# Reshaping an antibody against an aromatic ring hydroxylase

The target is a protein annotated as an aromatic ring hydroxylase, possibly a single domain of it.

Target sequence: MIDLDEVRERLKEVFDPEIGINVVDLGLIYVIEETEQGTVHVEMTMTTPGCPAHDTLSQSVEWAAAHATGVSMVYVDVVWDPPWTPECMSEEARAQLRI

The binder is an antibody Fv, numbered sequentially along each chain.

Starting design: VH: EVKLVESGGGLVKPGGSLKLSCAASGFTFSDYFMSWVRQTPEKRLEWVATINDGGSNVYSLDSVKGRFTFFRDNARNTLYLQMSSLRSEDTAMYFCSRFDPDLSLDYWGQGTLVTVSS VL: DVLMTQTPLSLPVGLGDQASISCRSSQSLLQSGGDNILEWYLQKPGQSPKLLIYKASNRFSGVPDRFSGSGSGTDFTLKISRVEAEDLGVYYCFQAFHLPPTFGGGTKLEIK

Co-folded model of the target and the binder:
């Protein structure tokens, strides 16, 4: 059994390159689940549709999740619904950006 | 005993192609991520790629994307690297290695030499 | 990319002496939960690299106890308490915590 809280902690080590806030606190991670033994599915979004850095960020999320205990396979899906808004951010992240 | 044996290296001109193989034994190949690492003539080590246990996820250097293709055949316990559009800076000893999230690159093959020269 | 800076580049020692090799990373390698995700490798002349230390301080199977790793965050050290002739070669630090994985430039241990 994969500890999904451990996976979430690994994802806090991945930062959006333009905003400089980790993807979890930025509210980009919509779903973290184990779909079968050793397989993690992450559903995430981006702050800006069509940015060419999306593949790099999703690969960093994939790599980070793969380092959690017991993970052998990670699938990351980038989704656009619901669209990201600043209210998705944690209270700490919103305060940091003065929003 | 974990054993990894690379093959397929050789001398090739710029723009050429080579296919490298890594034969694995002594462990359940399909349970492990596998990596390619290269060592330049200056003895610098450079990670090239890692492929997950099923072969569905590939992570690689930006400089080789579009030129190198990474795949594995779990039925044959073999890791592959298809190189194309080779450049002189690709000249290196190419190692395959087993990758573990806790131990990193824990076992390495002996390497196969790729020389790209006009 | 995470830059891994090793010092010294060359380390001449006498047999039986202590040796110490430094590795600095440009980003923290400290994982949530307290592990430092850093490895040390030895490449002996004519051989492939071999894993010595994982997670900064743990000896891999079969590695003699004269090898020890320490450090945290961005500053790491490999120590050899009593250098033997079989320890000669190039030592590399390595991180795969951040993508892309990166190696240090190497430290050549040689007998003076």
């Amino acid at each position: 059994m994969i500890d999904l809280d451990e996976v979430r902690e690994r994802l806090k080590e991945v930062f959006d390159p333009e905003i400089g806030i980790n993807v979890v606190d930025l509210g980009l991670i919509y779903v973290i689940e184990e779909t079968e033994q050793g397989t993690v599915h992450v559903e995430m979004t981006m702050t800006t549709p069509g940015c060419p850095a999306h593949d790099t960020l999703s690969q960093s999320v994939e790599w980070a999740a793969a380092h959690a205990t017991g993970v052998s396979m990670v699938y990351v899906d980038v989704v656009w619904d619901p669209p990201w808004t600043p209210e998705c951010m944690s209270e700490e992240a919103r305060a940091q950006l003065r929003i | 005993e974990v054993k990894l044996v690379e093959s397929g290296g050789g001398l090739v001109k710029p723009g050429g192609s080579l296919k490298l193989s890594c034969a694995a034994s002594g462990f359940t190949f399909s349970d492990y991520f596998m990596s390619w690492v290269r060592q330049t003539p200056e003895k610098r080590l450079e990670w090239v790629a890692t492929i997950n246990d099923g072969g569905s996820n590939v992570y690689s250097l930006d400089s080789v994307k579009g030129r190198f293709t990474f795949f594995r055949d779990n039925a044959r316990n073999t890791l592959y690297l298809q190189m194309s559009s080779l450049r002189s800076e690709d000249t290196a000893m190419y190692f395959c290695s087993r990758f573990d999230p806790d131990l990193s690159l824990d076992y390495w093959g002996q390497g196969t030499l790729v020389t790209v020269s006009s | 990319d995470v830059l891994m800076t090793q010092t010294p580049l060359s380390l001449p020692v006498g047999l039986g002496d202590q040796a110490s090799i430094s590795c600095r990373s440009s980003q923290s390698l400290l994982q949530s939960g307290g592990d430092n995700i850093l490895e040390w490798y030895l490449q002996k002349p004519g051989q492939s690299p071999k894993l010595l230390i994982y997670k900064a301080s743990n000896r891999f199977s079969g590695v003699p106890d004269r090898f020890s790793g320490s450090g945290s965050g961005t500053d790491f050290t490999l120590k050899i308490s009593r250098v033997e002739a079989e320890d000669l070669g190039v030592y590399y630090c390595f991180q795969a915590f951040h993508l892309p994985p990166t190696f240090g430039g190497g430290t050549k241990l040689e007998i003076k």

The site centers on a helical stretch carrying target Q59, E62, W63, A66 and H67. On one side lies another helix bearing E9, R10 and E13, and on the other a loop and strand running from V71 to V74.

All structures and binding changes here are computed by a model, not measured. Each round is compared with the parent, the best design so far.

## Round 1: light D35E

Light D35, in CDR-L1, has no steady contact with the target. What does a longer acid do?

Prediction: The change is neutral, and the parent stays. Glutamate makes no steady contact either, so the extra reach apparently finds nothing.

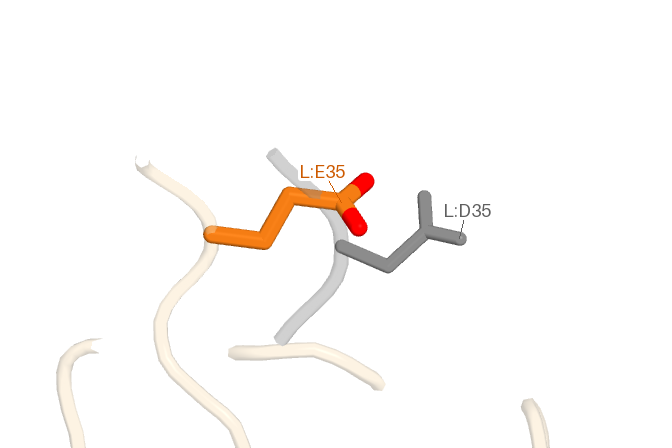
Light D35E, with the old side chain gray and the new one orange; target residues, blue in these close-ups, are too distant to appear here. The close-ups each come from a single predicted structure, whose polar contacts are dashed; the text counts only contacts that most of the models share.

## Round 2: heavy T50D, light Q31M/S32G

Heavy T50 rests against target W63. Light Q31 grazes target R10 and E13, while light S32 hydrogen-bonds to E9. What happens when all three change?

Prediction: The set destabilizes the complex and is dropped. The model cannot place the variant confidently, so its contacts are unknown. A charge beside tryptophan or the missing serine hydroxyl could be responsible.

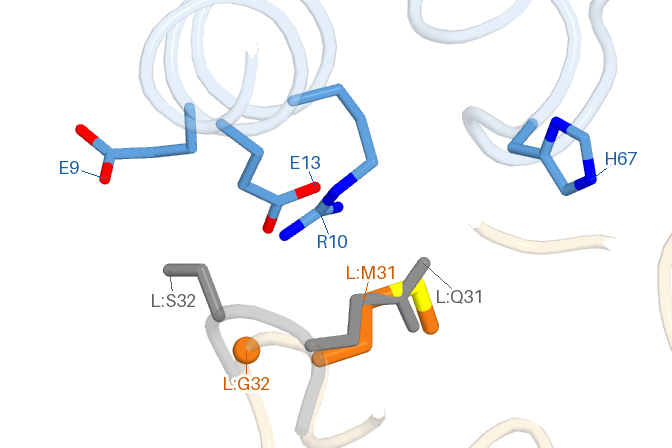
Light Q31M/S32G laid onto the parent's pose, near target E9, R10, E13 and H67.

## Round 3: heavy T50N/S56E/V58F

In CDR-H2, heavy T50 contacts target W63, heavy S56 brushes M73, and heavy V58 brushes Q59. How do larger side chains fare?

Prediction: They are strongly deleterious together, and the parent stays. Again there is no reliable pose. Both this set and the previous one replace heavy T50, which casts suspicion on that change without isolating it.

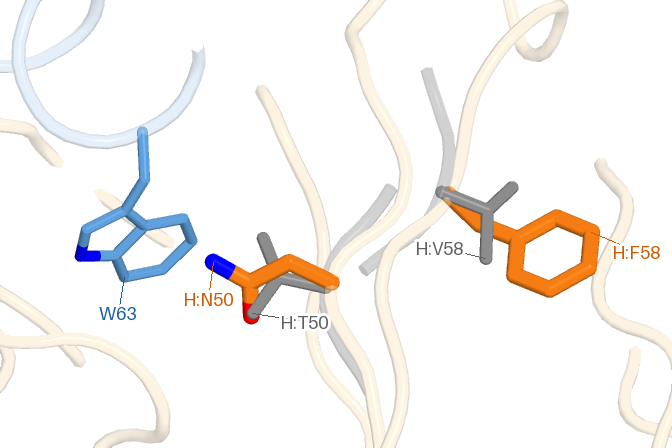
Heavy T50N/V58F laid onto the parent's pose, with target W63.

## Round 4: heavy P101F

Heavy P101, in CDR-H3, lies against target H67. What if phenylalanine takes its place?

Prediction: The change greatly stabilizes the complex, giving a new parent. The ring contacts target W63 and A66 as well as H67, probably covering nonpolar surface that proline leaves open. Hydrogen bonds also appear from the heavy V58 backbone to target Q59, and from light S32 to R10 and E13.

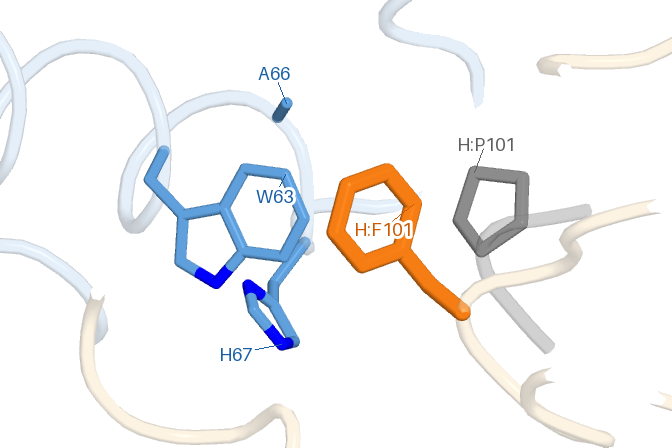
Heavy P101F with target W63, A66 and H67.

## Round 5: light I37L

Light I37, in CDR-L1, makes no steady target contact. Does swapping it for its isomer matter?

Prediction: Leucine is beneficial and is carried forward. It only just reaches target H67, and light S32 loses its hydrogen bonds to R10 and E13, so the contacts do not readily explain the gain.

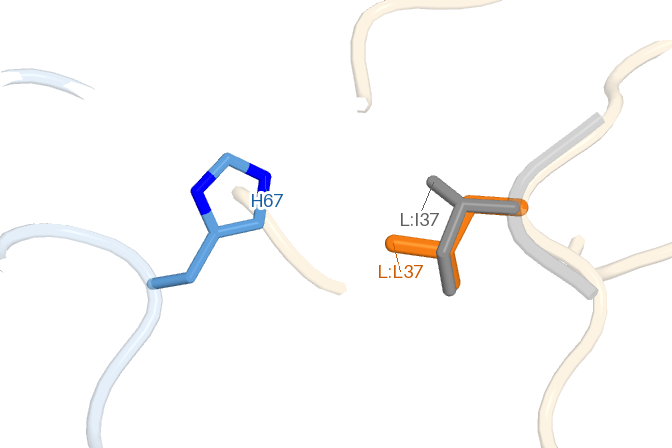
Light I37L beside target H67.

## Round 6: heavy D53T

Heavy D53 lightly touches target S72 in the parent. What comes of trading its charge for a hydroxyl and a methyl?

Prediction: The effect is neutral, so aspartate stays. Threonine touches S72 just as lightly, while heavy S56 loses its packing against target M73. The charge seems to contribute little.

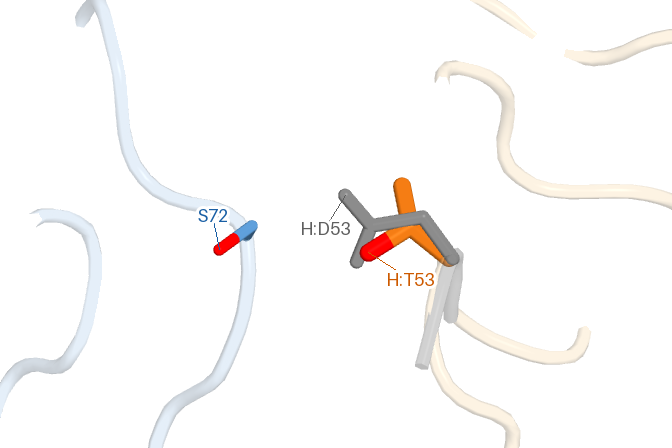
Heavy D53T beside target S72.

## Round 7: heavy N57L

Heavy N57 hydrogen-bonds to the backbone of target V74. How does a nonpolar residue of similar size compare?

Prediction: Leucine sharply destabilizes the complex and is discarded. It merely skims target E62, M73 and V74. The likely problem is that it cannot hydrogen-bond, which deprives the strand's backbone of a partner.

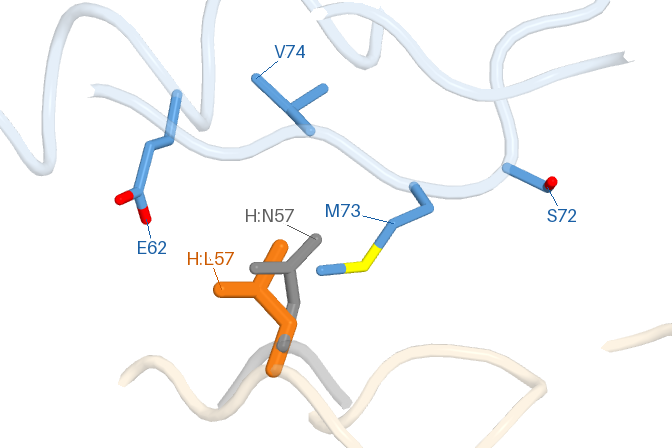
Heavy N57L with target E62, S72, M73 and V74.

## Round 8: heavy F101D, light S32G/F97Q

Heavy F101 covers target W63, A66 and H67. Light S32 makes a backbone hydrogen bond to target E13, and light F97 leans on that same glutamate. What follows from replacing all three?

Prediction: The combination is highly deleterious, and the parent stands. Heavy D101 has no steady contact, light G32 keeps the backbone bond, and light Q97 grazes target E13 and W63. Gains elsewhere, including a bond from heavy N57 to target E62, do not compensate. Losing the heavy F101 ring is the likeliest cause, though this round cannot separate the changes.

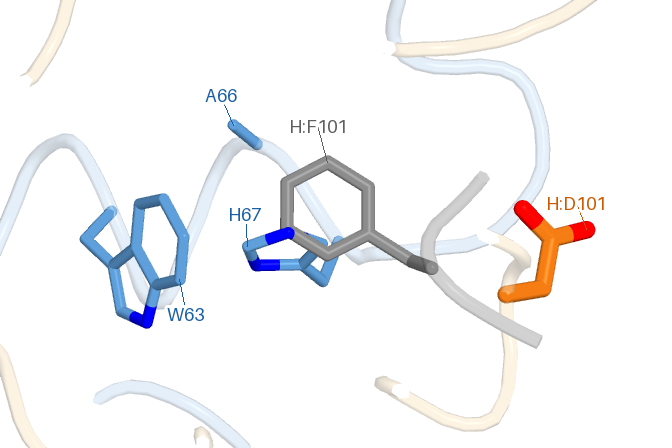
Heavy F101D with target W63, A66 and H67.

## Round 9: heavy D53P, light G33N/F97L

Heavy D53 brushes target S72, light G33 has no steady contact, and light F97 lies against target E13. How do proline, asparagine and leucine do in their places?

Prediction: Together they stabilize the complex, and all three enter the parent. Heavy P53 nestles against target S72, light N33 just reaches R10, and light L97 skims E13, W63 and H67. Light S32 gains hydrogen bonds to target E9 and R10. Closer packing at S72 or a repositioned CDR-L1 may help, but no single change can take the credit.

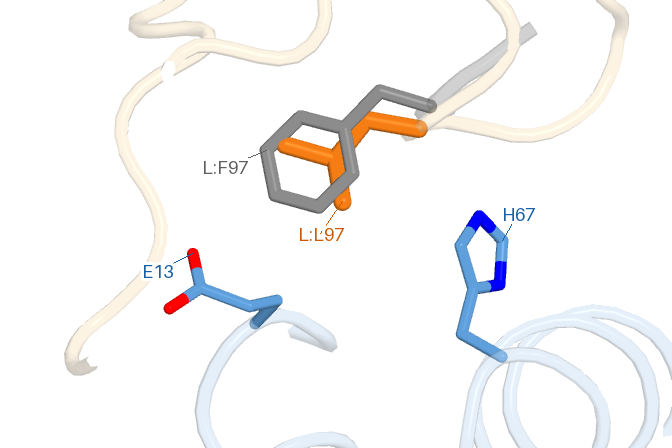
Light F97L with target E13 and H67.

## Round 10: heavy F33G

Heavy F33, in CDR-H1, sits against target S72. What does removing its side chain do?

Prediction: The change is deleterious, so phenylalanine stays. Glycine makes no steady contact, and heavy P53 also loses its packing against S72. The ring may both touch the target loop and brace its neighbor.

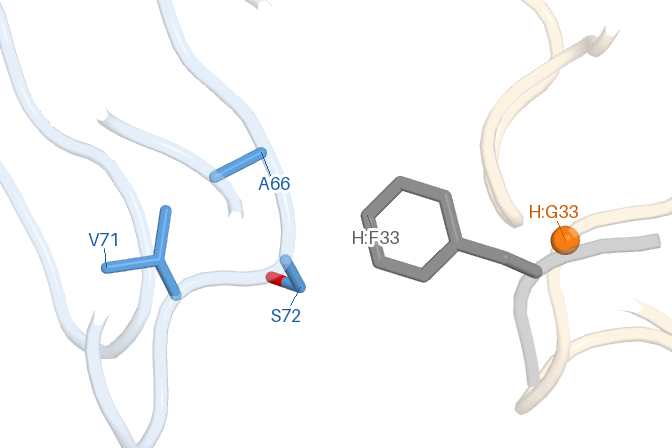
Heavy F33G with target A66, V71 and S72.

## Round 11: light L97Q

Light L97 has only glancing contact with target E13, W63 and H67. Does polarity matter here?

Prediction: Glutamine is neutral, leaving the parent unchanged. It grazes the same residues, suggesting a tolerant position at the rim. That also makes light Q97 a less likely culprit in round 8.

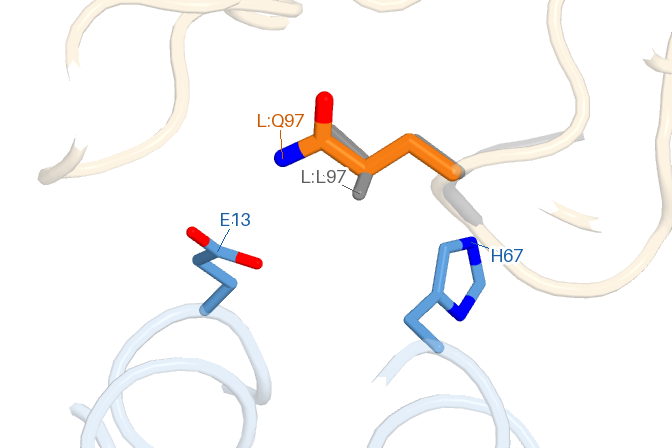
Light L97Q with target E13 and H67.

## Round 12: heavy Y59R

Heavy Y59 presses against target E62 and W63 and hydrogen-bonds to E62. What does a positive charge do beside that acid?

Prediction: Arginine destabilizes the complex and is not kept. It does form a salt bridge with E62 while contacting Q59 and W63. However, heavy N57 loses its bond to the target V74 backbone, and light Q31 its packing against R10. The ion pair apparently cannot make up for the missing ring and these losses.

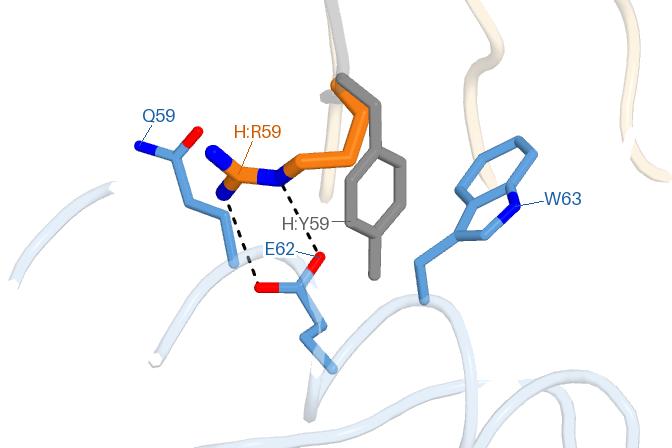
Heavy Y59R with target Q59, E62 and W63.

## Round 13: light L99F

Light L99, in CDR-L3, fits against target Q59 and W63. What does an aromatic ring change?

Prediction: The swap is neutral, and leucine stays. Phenylalanine extends the contact to target S60, but the heavy Y59 bond to E62 and the light Q31 packing against R10 disappear. Gains and losses may cancel.

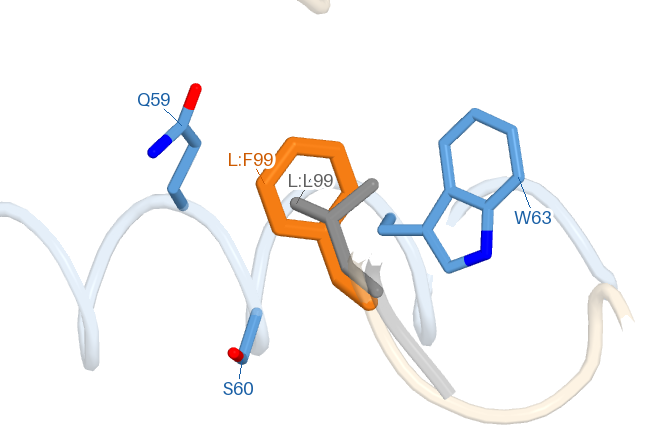
Light L99F with target Q59, S60 and W63.

## Round 14: heavy F101D

Heavy F101 still spans target W63, A66 and H67. What does aspartate do on its own?

Prediction: It severely destabilizes the complex, so the parent is retained. Aspartate makes no steady contact, and new packing of heavy L103 against target H67 does not rescue it. A short, charged side chain seems poorly suited to this largely nonpolar patch, and could alone account for round 8.

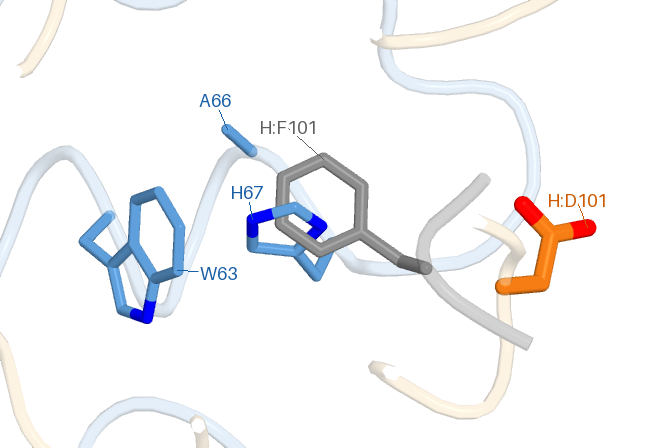
Heavy F101D with target W63, A66 and H67.

## Round 15: heavy Y59F

Heavy Y59 offers a ring to target E62 and W63, and a hydrogen bond to E62. What happens without its hydroxyl?

Prediction: The result is neutral, and tyrosine stays. Phenylalanine keeps the packing but loses the bond. Taken with the arginine result, this suggests the ring matters more than polar pairing with E62.

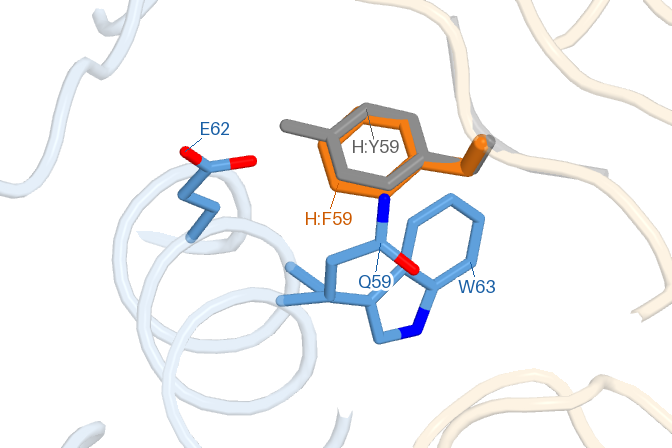
Heavy Y59F with target Q59, E62 and W63.

## What this target wants

The best design comes from round 9 and carries heavy D53P/P101F and light G33N/I37L/F97L. Its modelled interface is confident, and its complex is predicted to be far more stable than the starting one.

Final design: VH: EVKLVESGGGLVKPGGSLKLSCAASGFTFSDYFMSWVRQTPEKRLEWVATINPGGSNVYSLDSVKGRFTFFRDNARNTLYLQMSSLRSEDTAMYFCSRFDFDLSLDYWGQGTLVTVSS VL: DVLMTQTPLSLPVGLGDQASISCRSSQSLLQSNGDNLLEWYLQKPGQSPKLLIYKASNRFSGVPDRFSGSGSGTDFTLKISRVEAEDLGVYYCFQALHLPPTFGGGTKLEIK

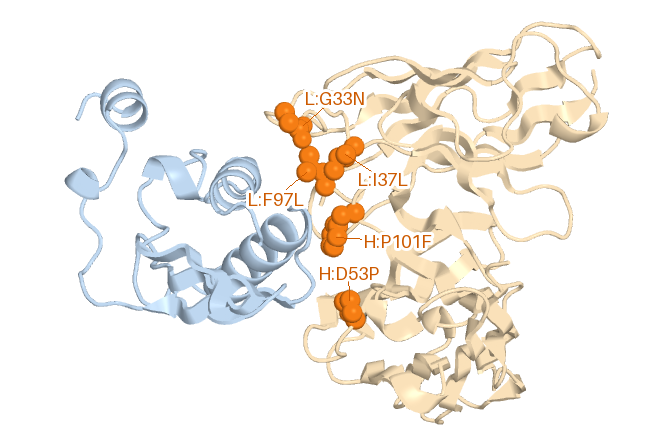
The final complex, with the target pale blue, the binder pale orange and the side chains that differ from the start as orange spheres.

The predictions favor surrounding target W63 with aromatic and nonpolar side chains. The clearest preferences are phenylalanine at heavy 101, which also covers A66 and H67, and tyrosine or phenylalanine at heavy 59. Heavy T50 and F99 and light L99 and P101 complete the enclosure, with phenylalanine tolerated at light 99. The light A96 backbone hydrogen-bonds to target W63 and H67.

Along the target's loop and strand, they favor a ring at heavy 33 against S72, joined by heavy P53, and asparagine at heavy 57 to bond with the V74 backbone. At the other edge, light S32 bonds to target E9 and R10, though its contribution is never isolated. Leucine is preferred over isoleucine at light 37, while light 35 and 97 accept some variation.

The predictions disfavor aspartate at heavy 101, leucine at heavy 57, arginine at heavy 59 and glycine at heavy 33. Replacing heavy T50 also calls for caution, although the evidence there comes only from combined changes with uncertain poses.